# Shaping a nanobody to the surface of PhnA

The site on the PhnA protein of Zooshikella poses a problem of mixed chemistry. Its helices and loops present aromatic and aliphatic side chains among charged ones, so a binder must cover nonpolar surface while leaving polar groups paired or solvated. Every structure and binding effect described here is computed rather than measured.

Target sequence: MAKGFQRDVLRKQQLENFTRELVRRYSAQCELCGARKTKLTVFEVPPVSTEINIEHCILLCETCLQQISHPKLRNIDHWRCLATAVWSEHLAAQVMAVMLTRYFAKEYDWAANLEDTLYLSPEADQWLSEIESFV

Starting nanobody, numbered sequentially along its chain: EVQLVESGGGLVQTGGSLRLSCTASGSNVNIKFMGWYRQVPGTQYELVAGINERQKTLYEDSVKGRFTISRDNAKNTLYLQMNSLKPEDTGMYYCAGASRRRRRLSWGQGTQVTVSS

Computed backbone of the complex, before any changes:
Amino acid sequence: MAKGFQRDVLRKQQLENFTRELVRRYSAQCELCGARKTKLTVFEVPPVSTEINIEHCILLCETCLQQISHPKLRNIDHWRCLATAVWSEHLAAQVMAVMLTRYFAKEYDWAANLEDTLYLSPEADQWLSEIESFV
Amino acid sequence: EVQLVESGGGLVQTGGSLRLSCTASGSNVNIKFMGWYRQVPGTQYELVAGINERQKTLYEDSVKGRFTISRDNAKNTLYLQMNSLKPEDTGMYYCAGASRRRRRLSWGQGTQVTVSS
Repeated sequence: MAKGFQRDVLRKQQLENFTRELVRRYSAQCELCGARKTKLTVFEVPPVSTEINIEHCILLCETCLQQISHPKLRNIDHWRCLATAVWSEHLAAQVMAVMLTRYFAKEYDWAANLEDTLYLSPEADQWLSEIESFV
Repeated sequence: EVQLVESGGGLVQTGGSLRLSCTASGSNVNIKFMGWYRQVPGTQYELVAGINERQKTLYEDSVKGRFTISRDNAKNTLYLQMNSLKPEDTGMYYCAGASRRRRRLSWGQGTQVTVSS
């Protein structure tokens, strides 16, 4: 095992260390669907950079993680929570929510209508422009 | 700072109607988006209906055709006409709004809607 494996372990430990601070900041809940009293995992909102940055990390429940990772499991009824999450005070969570809304807007009118109601900050717009594709 | 005050909730029988109102006030009343959210116990808030300053609307699928959202921009007042009410429409309804300057929701105190069989 080369140094890359050791760096992967260190990165995962560093992300895990963000858990306590993110829990403190954002009320110990999934930052997309609001699930509480469940396992929460630190998720890096794309694009993932070489440098770890807590400001690009959010806490997600297993359901949100699985649906993000597995497009075939995505269920629009689960993502009705996006109508709240797109207004998150946490920029990274807002960006992730808008990304998902745009994904569903290709097929679902309510998501397209939700997208049309948004007024994004220049920072959110810039972040979203750096995400060339989301499947 | 935006303050939102709801009214119009109450108890109504299945098939009945209610009209919710929400007035926005404060030092920055240029509200770009307004919406009605409801909370079912044990769940997150759901957007029931939303409307922006250009009168673009969106509705939850289960209320389409029964509920109508509207806003009076001159009065900064949001309305929700709820017709053909069903027991599953029971819940706490919150007015929420976002301004262009503040891109996050400000929330009212909520108004209870109870639909009996």

Initially, the binder's CDR1 and CDR3 converge on target W87, CDR2 lies along target N113 to D116, and the framework meets target R80, A83 and T84. Each mutant is made from, and compared with, the best design so far, called the template.

## 1. R104I+L105K

In CDR3, R104 forms a salt bridge with target E89, and L105 rests against target W87. This pair is flagged as probably binding far more loosely than the template. No reliable pose emerges, but losing an ion pair while placing a charge beside the indole is plausibly costly.

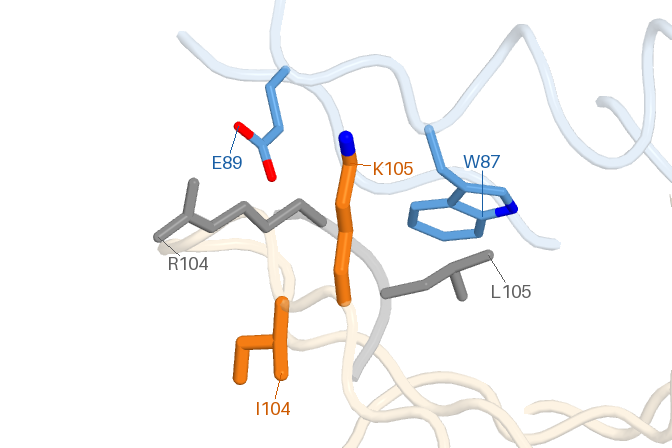
R104I+L105K laid onto the template's pose, with old side chains gray, new ones orange, and target W87 and E89 blue. The close-ups each come from a single predicted structure, whose polar contacts are dashed; the discussion ignores those that don't recur across predictions.

## 2. K32P+F33L

In CDR1, K32 touches target Y119, and F33 spans target W87 and T117. With K32P+F33L, the modelled binder appears to bind much less tightly. Its placement is uncertain; proline may distort the loop, and leucine offers less surface than phenylalanine.

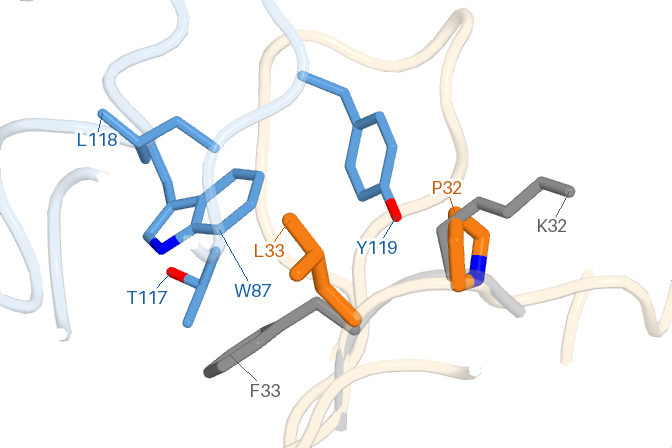
K32P+F33L laid onto the template's pose, beside target W87, T117 and Y119.

## 3. N52G+R54K

In CDR2, N52 grazes target D116 and T117, while R54 hydrogen-bonds to the D116 backbone. In silico, the mutant's affinity improves, and it becomes the template. Neither new residue holds a steady contact, so the contacts do not explain the gain.

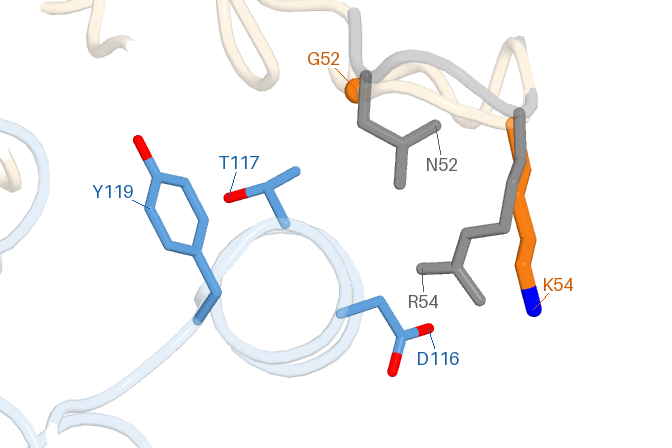
N52G+R54K beside target D116, T117 and Y119.

## 4. L58Q+R104Q

L58 in CDR2 lies against target N113 and L114, and binder R104 pairs with target E89. The binder bearing both glutamines is predicted to engage less tightly than the template. Q58 keeps N113 but loses L114, and Q104 touches E89 without a salt bridge. Lost nonpolar contact, lost charge pairing or both could be responsible.

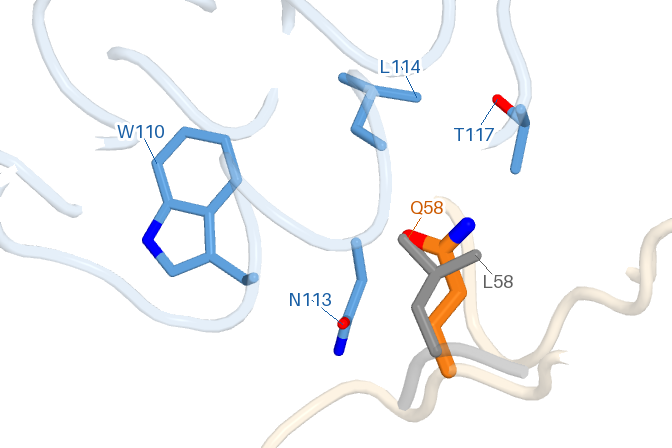
L58Q among target W110, N113, L114 and T117.

## 5. R100H+L105F

In CDR3, R100 brushes target Y119, and L105 meets target W87. The predicted consequence of these edits is greatly weakened binding. No dependable pose results. Phenylalanine may be too bulky beside the tryptophan, although the histidine could also contribute.

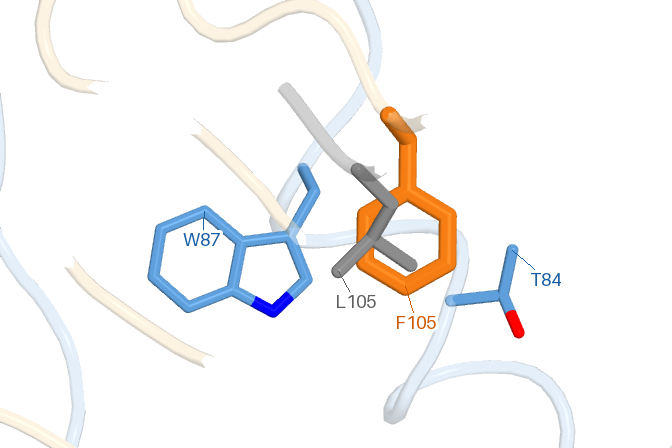
L105F beside target T84 and W87.

## 6. F33Y+R104F

Binder F33 covers target W87 and T117, and binder R104 pairs with target E89. Computed binding after F33Y+R104F is far worse than the template's. The model cannot place this mutant with confidence, and the added hydroxyl cannot be judged apart from the exchange of a charge for a ring.

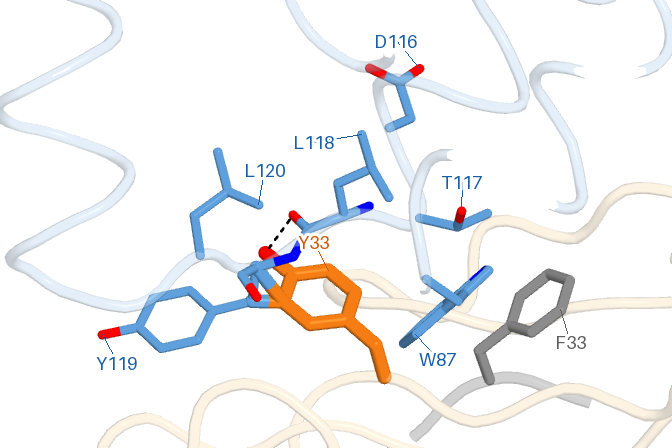
F33Y with target W87 and D116 to L120.

## 7. A98Q+R104G

In CDR3, A98 touches target W87 and hydrogen-bonds through its backbone to target Y119; R104 still pairs with target E89. This mutant is flagged as probably tighter and becomes the template.

Q98 retains the W87 contact, and G104 forms a backbone-to-backbone hydrogen bond with W87. Binder Q44 and K56 gain hydrogen bonds to the target's G34 backbone and N113, respectively, while K56 loses its salt bridge to target D116. Glycine may let the main chain approach closely enough to repay the lost E89 pairing, though neither edit is isolated.

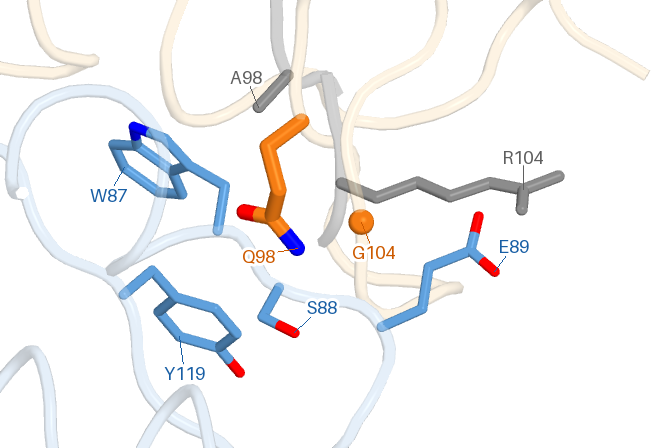
A98Q+R104G with target W87, S88, E89 and Y119.

## 8. F33V+L58I

Binder F33 sits against target W87 and T117, and binder L58 against target N113 and L114. With F33V+L58I, the modelled binder appears to hold the target far less tightly. No trustworthy pose is found; valine is perhaps too short to replace the ring.

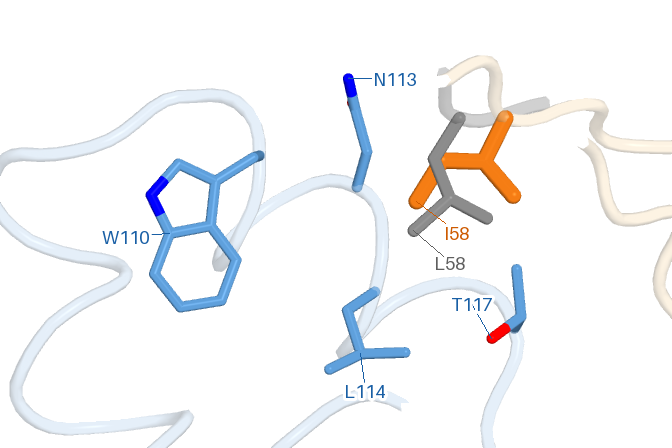
L58I among target W110, N113, L114 and T117.

## 9. K32G+F33L

In CDR1, K32 leans on target Y119, and F33 on target W87 and T117. In silico, affinity declines sharply relative to the template. L33 keeps both partners, but G32 leaves Y119 and only skims T117. The lost contact, a more flexible loop or poorer coverage by leucine could each contribute.

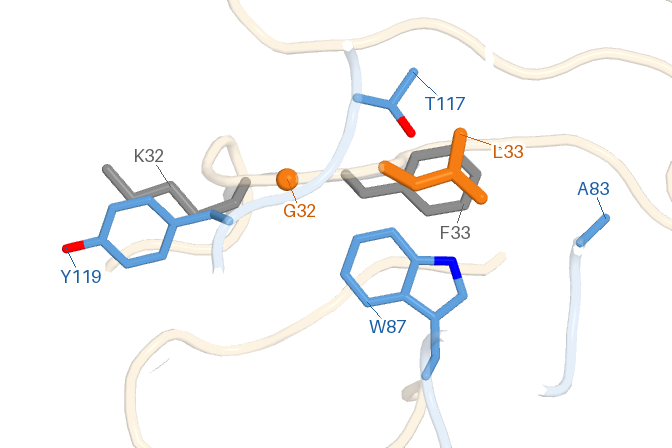
K32G+F33L with target A83, W87, T117 and Y119.

## 10. L58I+G104K

Binder L58 contacts target N113 and L114, and binder G104 bonds to the backbone of target W87. The binder bearing these edits is expected to engage less tightly than the template. I58 additionally reaches target W110, and K104 restores the salt bridge with target E89, but the W87 backbone bond disappears, as does binder Q44's bond to target G34. Close backbone pairing may be worth more here than an ion pair.

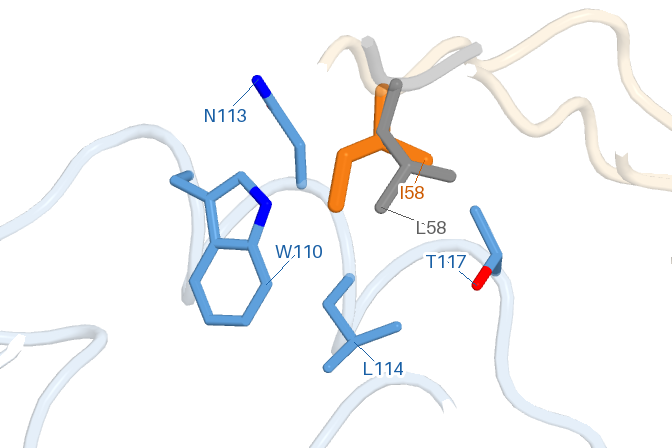
L58I beside target W110, N113, L114 and T117.

## 11. K56G+R102G

K56 in CDR2 hydrogen-bonds to target N113 and touches target D116, while R102 in CDR3 forms a salt bridge with target E89. The computed consequence is weakened binding. G56 makes no lasting contact, and G102 bonds backbone to backbone with target Y119. This new bond apparently fails to offset the lost side-chain interactions.

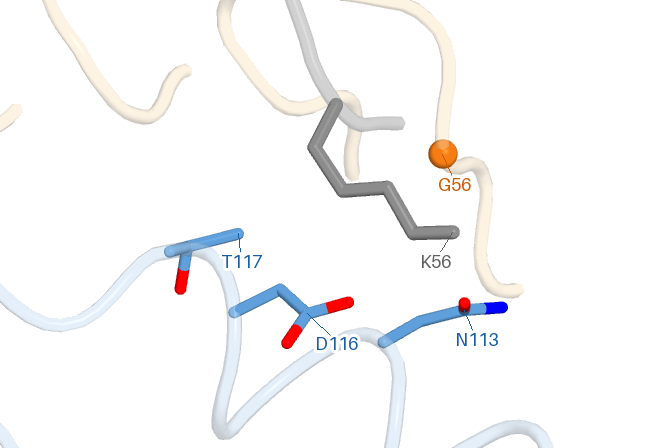
K56G beside target N113, D116 and T117.

## 12. F33Y+L58V

Binder F33 meets target W87 and T117, and binder L58 meets target N113 and L114. Predicted binding after F33Y+L58V is better than the template's, and both edits carry forward.

Y33 and V58 keep the same partners, while binder K56 loses target N113 and binder R102 loses its salt bridge, so the contacts offer no clear explanation. Tyrosine's acceptance suggests that mutant 6 suffered from R104F or from its different background.

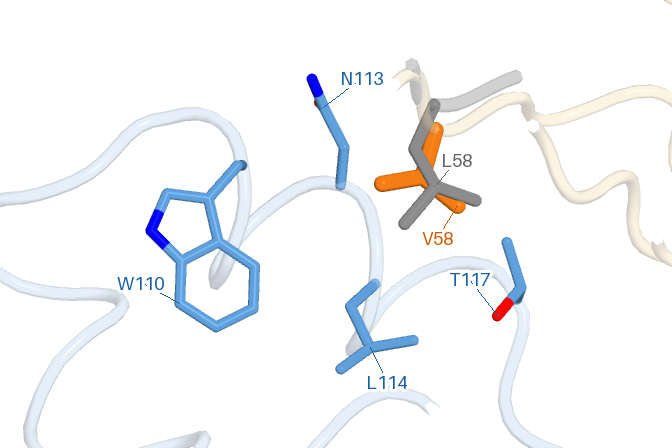
L58V among target W110, N113, L114 and T117.

## 13. K32L+E53I

Binder K32 touches target Y119, whereas E53 in CDR2 has no stable partner. The mutant is flagged as probably indistinguishable in binding from the template, which is retained. L32 still touches Y119, and I53 remains unengaged. The Y119 contact may therefore rely on lysine's hydrocarbon stem more than its charge.

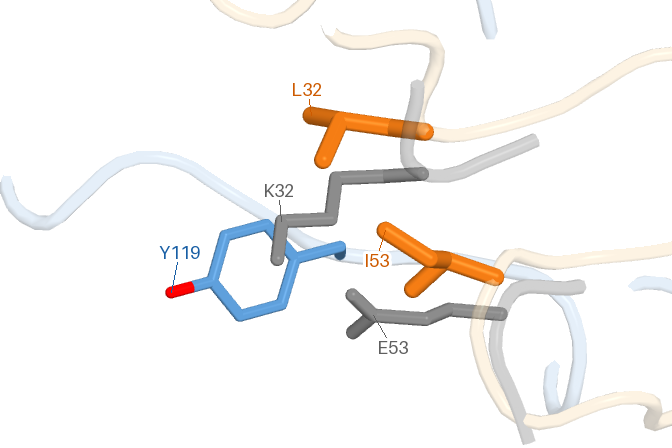
K32L+E53I with target Y119.

## 14. G52N+E53I

In CDR2, G52 only grazes target T117, and E53 makes no persistent contact. With G52N+E53I, the modelled binder appears to bind about as tightly, and the template stands. N52 meets T117, both new residues reach target Y119, and binder E60 pairs with target R80. Losses elsewhere, including binder R100's contact with Y119, may cancel these gains.

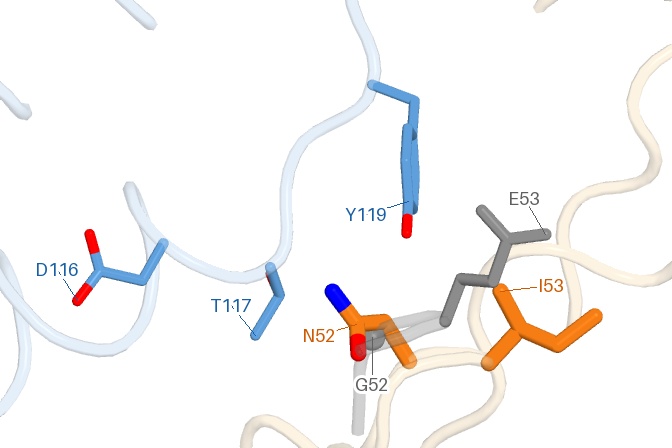
G52N+E53I beside target D116, T117 and Y119.

## 15. K56S+L105R

Binder K56 rests on target D116, and binder L105 on target W87. In silico, affinity falls far below the template's. No credible pose remains. As in mutant 1, a positive charge beside the tryptophan is a plausible cause, though shortening K56 may also matter.

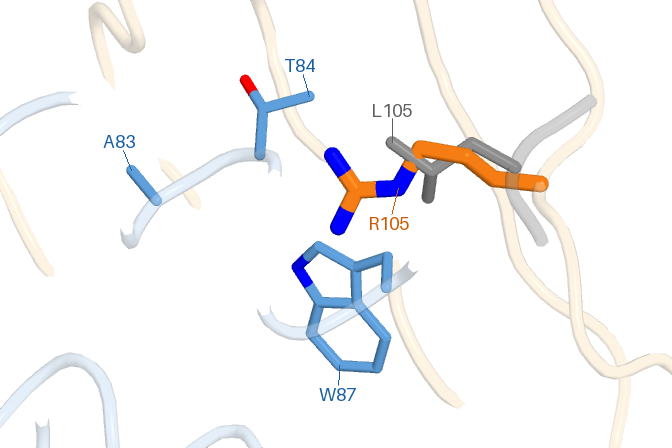
L105R laid onto the template's pose, beside target A83, T84 and W87.

## What the target asks of a binder

The best design is mutant 12, which carries F33Y+N52G+R54K+L58V+A98Q+R104G. It is predicted to bind far better than the starting nanobody, through a confidently modelled interface.

Final sequence: EVQLVESGGGLVQTGGSLRLSCTASGSNVNIKYMGWYRQVPGTQYELVAGIGEKQKTVYEDSVKGRFTISRDNAKNTLYLQMNSLKPEDTGMYYCAGQSRRRRGLSWGQGTQVTVSS

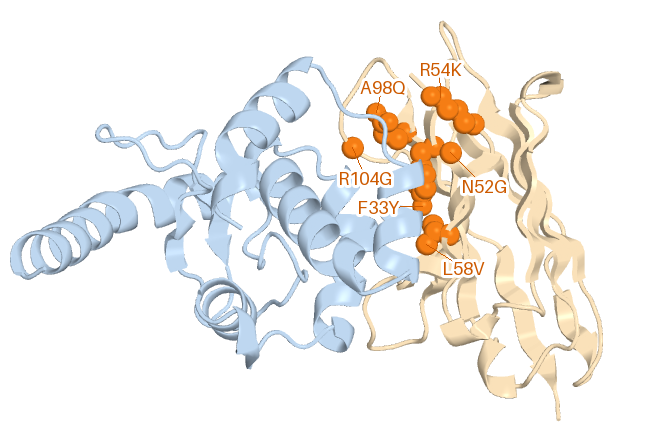
The final complex, with the target pale blue, the binder pale orange, and side chains that differ from the start as orange spheres.

The predictions favor enclosing target W87 with an aromatic ring at binder position 33, leucine at 105, and glutamine at 98 together with a glycine at 104 that pairs backbone to backbone. Around this core, they favor a compact nonpolar residue at 58 against target N113 and L114, and enough hydrocarbon at 32 to reach target Y119. Binder K56, R100 and R103 meet target D116, Y119 and E89, respectively. Framework Y37, Q44, L47 and D61 complete the interface, although no mutant tests them.

The predictions disfavor mutants with charge or an aromatic ring at binder position 105, an aliphatic residue at 33, glycine or proline at 32, glutamine or isoleucine at 58, or a shortened side chain at 56. Because the edits come in pairs, each of these preferences remains an inference.